The starting design is a 67-residue minibinder that lays two helices against subunit IIB of a PTS sugar transporter from Bacillota.

Target: MAIVGVRIDDRLIHGQVCGYWIPQYKVERILIVDNEVCNDEARKTALKFGCPQSCKLSIFDSTKAADKLIRKIDEGIRVMLLAQGPKPFLELVQKGYHLDEICIGNMSTRQGAKQIKKTVYVTEEDKKDFLELSKLGVKLYLQEKPTDGKEDLVNLL

Starting binder: SSEEYKKFLREEVNEAQEEKMRAKENELREIEKKYGGSEKGRKKKEEVRKQMRQLKRDLPKALKELQ

Backbone model:
Amino acid sequence: MAIVGVRIDDRLIHGQVCGYWIPQYKVERILIVDNEVCNDEARKTALKFGCPQSCKLSIFDSTKAADKLIRKIDEGIRVMLLAQGPKPFLELVQKGYHLDEICIGNMSTRQGAKQIKKTVYVTEEDKKDFLELSKLGVKLYLQEKPTDGKEDLVNLL
Amino acid sequence: SSEEYKKFLREEVNEAQEEKMRAKENELREIEKKYGGSEKGRKKKEEVRKQMRQLKRDLPKALKELQ
Repeated sequence: MAIVGVRIDDRLIHGQVCGYWIPQYKVERILIVDNEVCNDEARKTALKFGCPQSCKLSIFDSTKAADKLIRKIDEGIRVMLLAQGPKPFLELVQKGYHLDEICIGNMSTRQGAKQIKKTVYVTEEDKKDFLELSKLGVKLYLQEKPTDGKEDLVNLL
Repeated sequence: SSEEYKKFLREEVNEAQEEKMRAKENELREIEKKYGGSEKGRKKKEEVRKQMRQLKRDLPKALKELQ
């Protein structure tokens, strides 16, 4: 099993993920790490419907996700990790799961968010989490589409 | 509100359905272009049509859960 992608996209499965990234990486399972969506049955219904038929979907909080990932329960399949922001990934790393890099796709504007790219807005809390991830050795880059060049996130924070 | 949130989710589901159906229609065209009326082509198209029928069956169930 390989983690074939680790991506932040606040729309999760919709949009770019379905059109570009799932086909590009031949993703067999998406693992969404989110401490609120895992308890939101309506959001889960929409996400499950939006997921391509060829792709399995798991939605866990960071604790369960860390346990499953460390135990390598998805051995032999192509897995993409997906979150709405940096906090769930920071929690995975803090719980002992190693991440090499995170691709930042979309982060919509929210109260207190500052625009750092056309489609990426970050709050002070997001910035703190990104900087902590970088301090822990995680490479952070912006890439909207697979054909785009990678841009270092930290230099823009 | 909760009603506005569920409306948003239903809109997302409908958009996803439209995108999936369009992708399946493109698959059928590519199969016809590559294989034509061969037995292999007919088999591949039938599998895609089966998937399309499943998508149509799944849609109202998903929308009902978002009411």

From the binder's first helix, Y5 hydrogen-bonds to target D40, L9 rests on target A42, R43 and A46, and K20 hydrogen-bonds to the backbone of target F49 and C51. Binder V13, A16 and Q17 gather around target F49, joined by L59 and A62 from the second helix, while binder E65 and L66 meet target T45.

All structures and outcomes here come from computation, not from measurement. Each variant makes one swap in the parent, the best design up to that point.

What does E19F, in the first helix, do to the starting design?

Prediction: Binding strengthens. The glutamate has no steady partner, whereas the phenylalanine lies against target G15 and G19. Glycines leave a helix surface open to a flat ring, which probably explains the gain. E19F is carried forward.

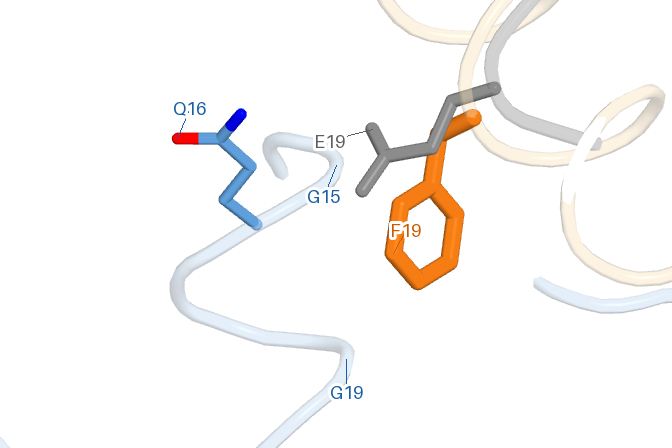
E19F near target G15, Q16 and G19, with the old side chain gray, the new one orange and target residues blue. Each close-up shows one of several predicted models, with close polar atoms joined by dashes; the text goes by what most predictions agree on, which may be fewer bonds.

How does Q17L, in the same helix, compare with this parent?

Prediction: It ranks about the same. Glutamine and leucine both lean on target F49, and the more hydrophobic side chain finds no additional partner. The parent keeps Q17.

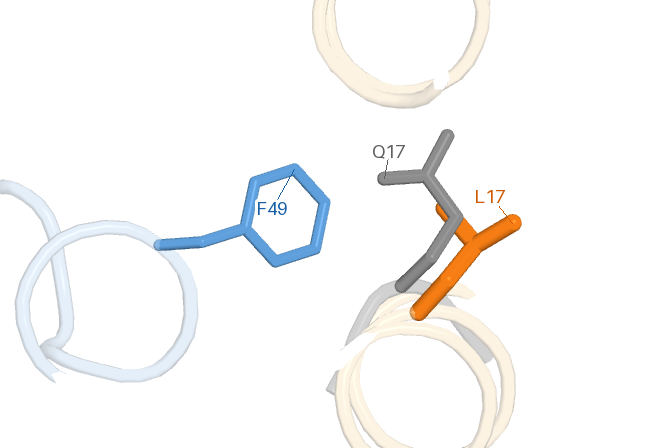
Q17L beside target F49.

What follows from K20V, one turn further along?

Prediction: The variant ranks lower. The parent's lysine hydrogen-bonds to the backbone of target F49 and touches target G50. With valine, the model cannot place the binder reliably, so the new contacts are unknown. Losing a long hydrogen-bond donor is a plausible cause, and K20 stays.

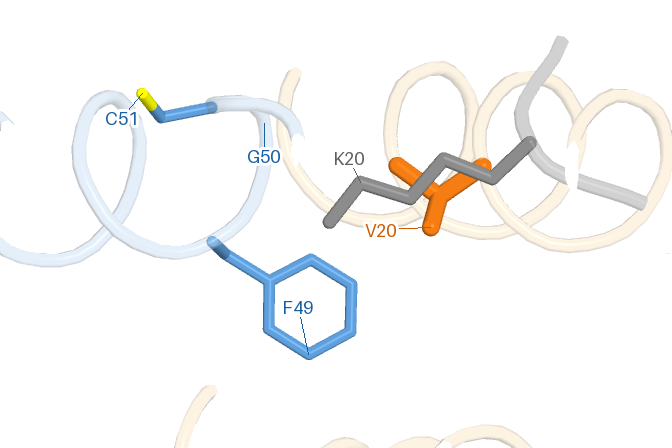
K20V with target F49, G50 and C51.

What happens when E65Q removes a charge from the second helix?

Prediction: Binding is essentially unchanged. The glutamate hydrogen-bonds to target T45, while the glutamine only rests against it. That bond appears to contribute little by itself. The swap is not kept.

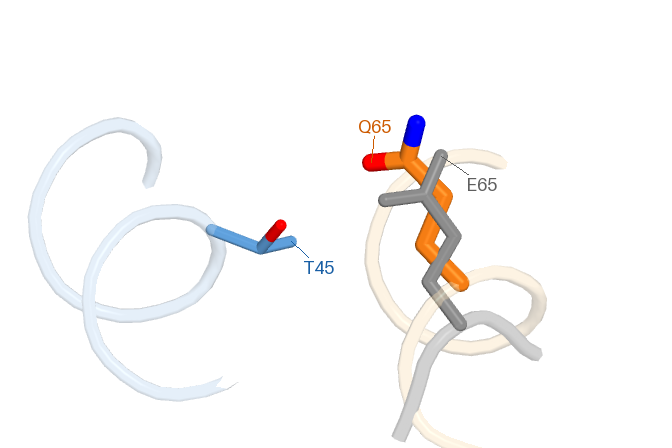
E65Q beside target T45.

What is the effect of E46D, earlier in the second helix?

Prediction: The variant is level with the parent. Neither acid has a lasting contact with the target, so shortening the side chain has little to disturb. Binder K20 picks up a contact with target F49, to no evident benefit, and E46 remains.

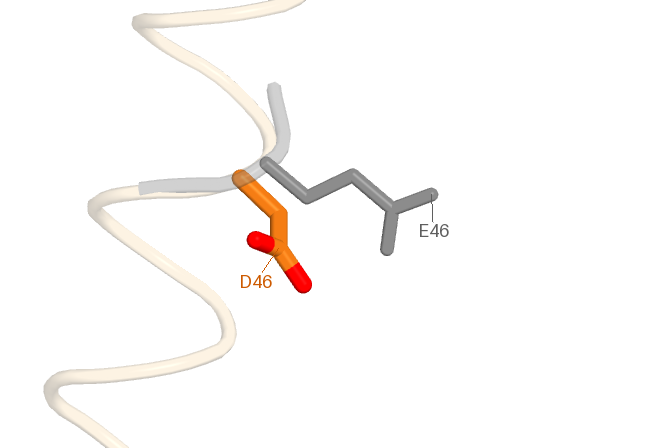
E46D, with no target residue close enough to be drawn.

How does the complex respond to A62G in the second helix?

Prediction: The swap destabilizes it. Alanine's methyl group sits against target F49, which glycine hardly reaches, and binder E65 loses its hydrogen bond to target T45. Since E65Q gives up that bond harmlessly, the likelier causes are the missing methyl and glycine's tendency to loosen a helix. A62 is retained.

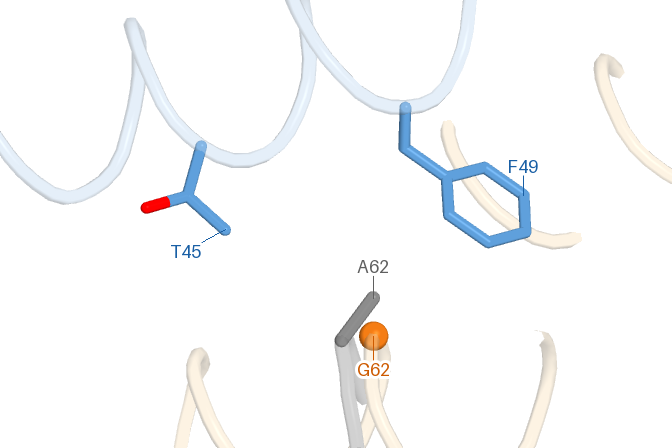
A62G with target T45 and F49.

Where does E12D, in the first helix, rank?

Prediction: It ranks below the parent. Both glutamate and aspartate form a salt bridge with target R11, so the contacts do not explain the drop. Aspartate's shorter reach or poorer fit in a helix may be responsible. E12 stays.

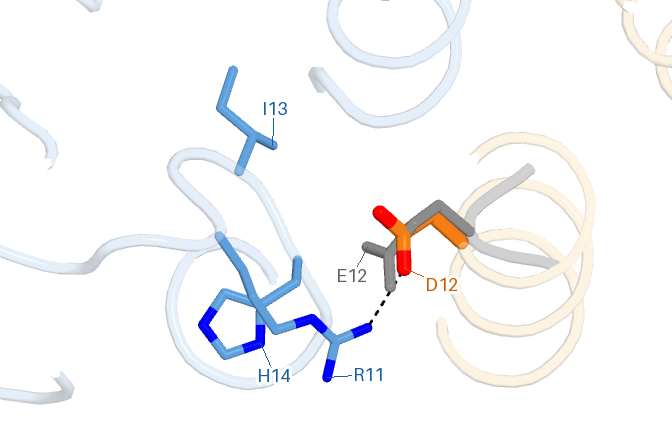
E12D near target R11, I13 and H14.

What does L59Y do in the second helix?

Prediction: It strengthens binding. Tyrosine meets target F49 as leucine does, but an aromatic ring may suit that aromatic partner better. Other contacts appear too: binder D58 with target F49, binder Y5 with target D40, and a hydrogen bond from binder K20 to the backbone of target C51. The benefit may therefore be spread across the interface. L59Y joins E19F in the parent.

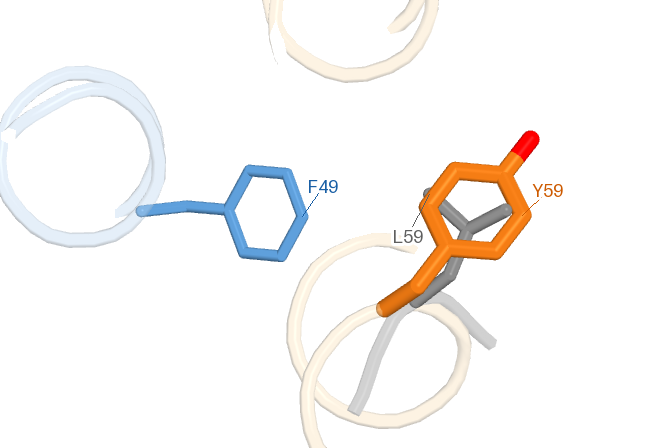
L59Y beside target F49.

How does V13A, in the first helix, fare?

Prediction: It is far inferior by the score. Valine fills the space between target A46 and F49, and the alanine variant yields no trustworthy pose. Trimming this side chain probably hollows out the hydrophobic center of the interface. V13 is kept.

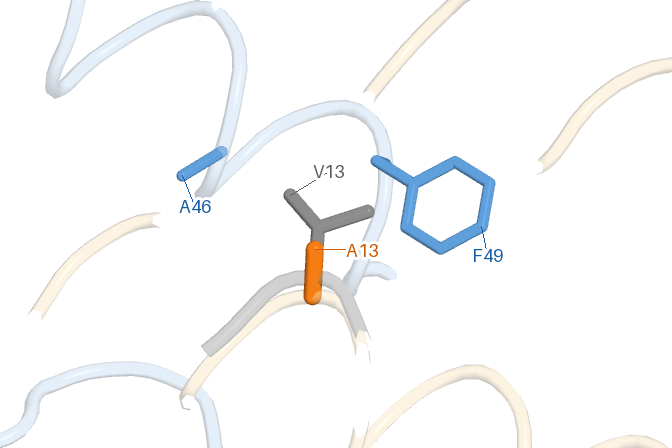
V13A with target A46 and F49.

What comes of placing a polar side chain in the second helix with A62N?

Prediction: Binding is weaker. Asparagine gives up alanine's contact with target F49 and only grazes target T45. Binder F8 gains target R43, but binder L9 loses target A46, binder F19 loses target G15, and binder K20 loses its bond to target C51. A larger, polar group seems to shift the whole binder, so the parent stands.

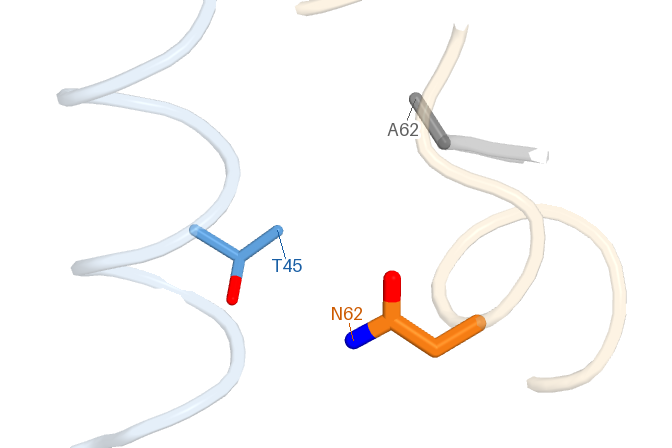
A62N near target T45, with the old binder laid onto the new pose.

What does Q54L change in the second helix?

Prediction: The ranking holds about steady. Both side chains merely brush target Q53, apparently too lightly for their chemistry to matter. Q54 remains.

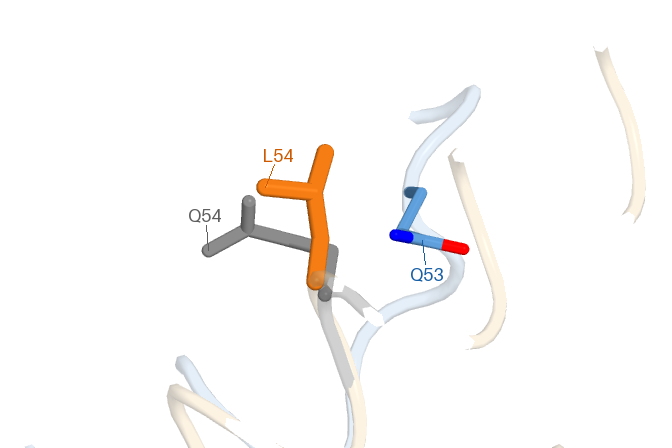
Q54L near target Q53.

How does A62M, a longer hydrophobic side chain, compare with the parent?

Prediction: It ranks lower. Methionine touches both target T45 and F49, and binder F8 gains target R43. However, binder L9 leaves target A46, binder L55 leaves target Q53, and binder K20 loses its bond to target C51. Together with the glycine and asparagine results, this suggests a tight space that alanine just fills. A62 stays.

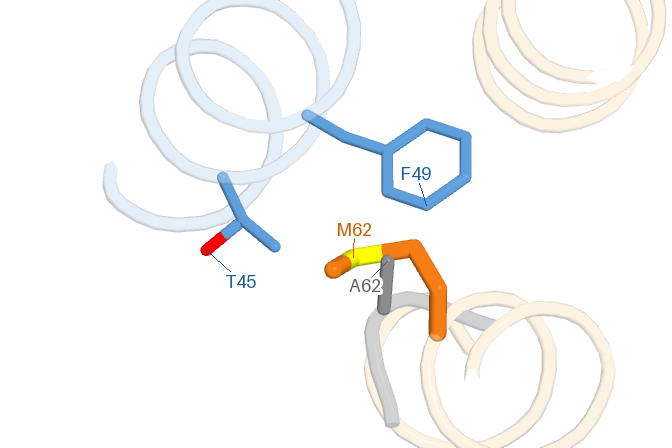
A62M with target T45 and F49.

What happens when Y59F removes the tyrosine's hydroxyl?

Prediction: Binding is comparable. Phenylalanine keeps the contact with target F49, suggesting that the advantage over leucine comes from the ring. The parent keeps Y59.

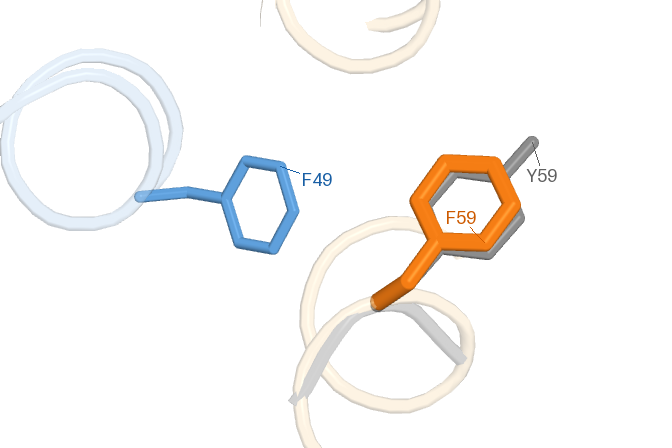
Y59F beside target F49.

What is the outcome of Q51L in the second helix?

Prediction: The swap stabilizes the complex. A backbone hydrogen bond with target Q53 persists, and leucine adds packing against that residue, a likely source of the gain. Binder L55 trades target Q53 for target F49, while binder F19 loses touch with target G15 and G19, so the variant advances despite some losses. Q51L joins E19F and L59Y.

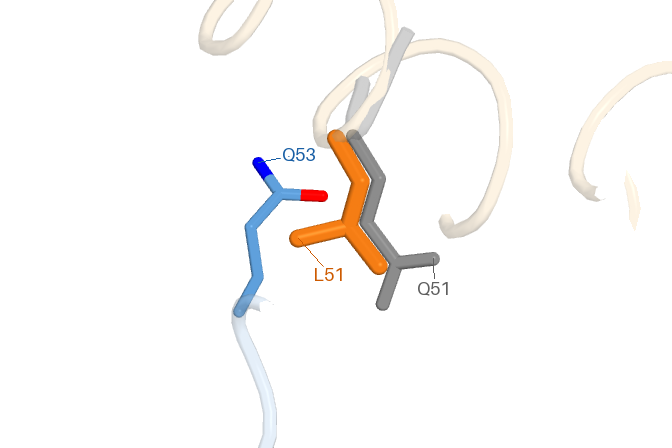
Q51L beside target Q53.

How does K20I, in the first helix, affect this parent?

Prediction: Binding is much weaker. Isoleucine still touches target G50 but cannot make lysine's hydrogen bonds to the backbone of target F49 and C51. Binder V13, A16 and Q17 all come away from target F49, and new contacts of binder A16 with target G50 and binder F19 with target G19 do not compensate. Like valine, isoleucine is nonpolar and branches close to the backbone, which seems ill suited to this spot. The swap is dropped.

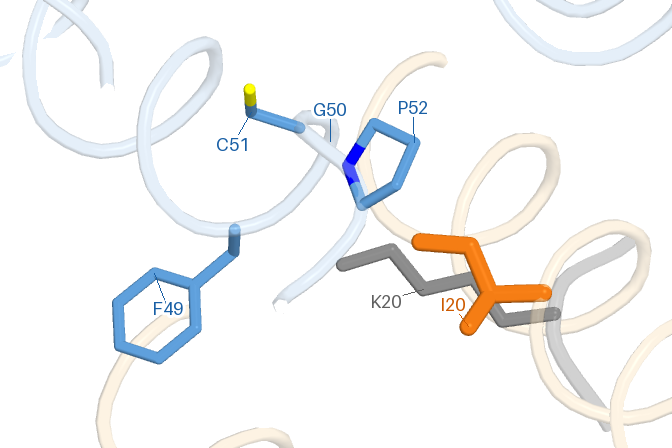
K20I with target F49, G50, C51 and P52.

And how does K20Q fare at the same position?

Prediction: It is superior by the score. Glutamine keeps the hydrogen bond to the backbone of target F49, though it gives up lysine's contacts with target G50 and C51. Binder F19 regains target G15, and binder L55 regains target Q53. Across the side chains tried here, a flexible hydrogen-bond donor appears to be what counts, and a positive charge seems unnecessary. K20Q is carried forward.

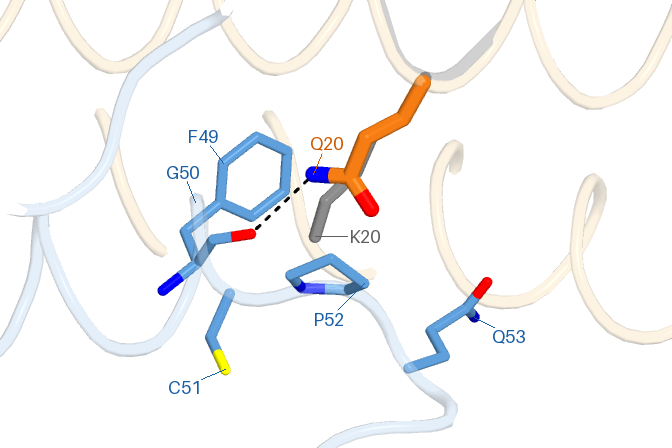
K20Q with target F49, G50, C51, P52 and Q53.

The best design overall combines E19F, K20Q, Q51L and L59Y. It ranks far above the starting design, and its interface is modelled with confidence.

Final binder: SSEEYKKFLREEVNEAQEFQMRAKENELREIEKKYGGSEKGRKKKEEVRKLMRQLKRDYPKALKELQ

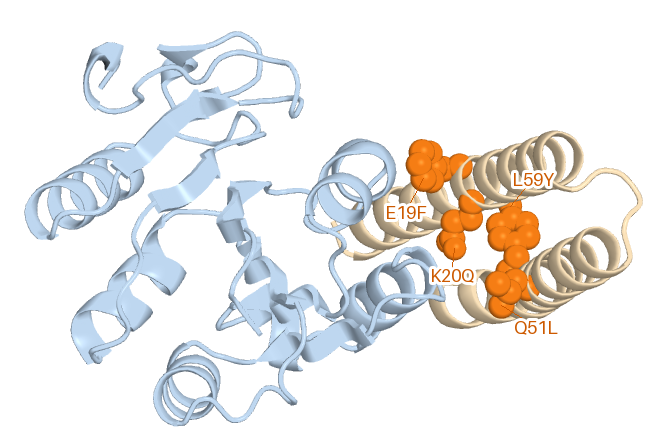
The final complex, with the target pale blue, the binder pale orange and the side chains that differ from the start as orange spheres.

For this target, the predictions favor a binder that closely surrounds target F49. Binder position 13 needs valine's hydrophobic bulk, position 59 does well with either aromatic ring tried, and position 62 prefers alanine. Position 20 calls for a side chain that can donate a hydrogen bond to the backbone of target F49, with glutamine ranking highest.

Around that center, the predictions favor phenylalanine at binder position 19 over target G15, C18 and G19, leucine at 51 against target Q53, and glutamate at 12 facing target R11. Binder Y5, L9 and L66 cover the stretch from target D40 to A46, though no swap tests them. Binder positions 17, 46, 54 and 65 tolerate the changes tried without gaining from them. The swaps to avoid, by these predictions, are those that shrink position 13, shorten the acid at 12, put a branched hydrophobic residue at 20, or make 62 either smaller or larger than alanine.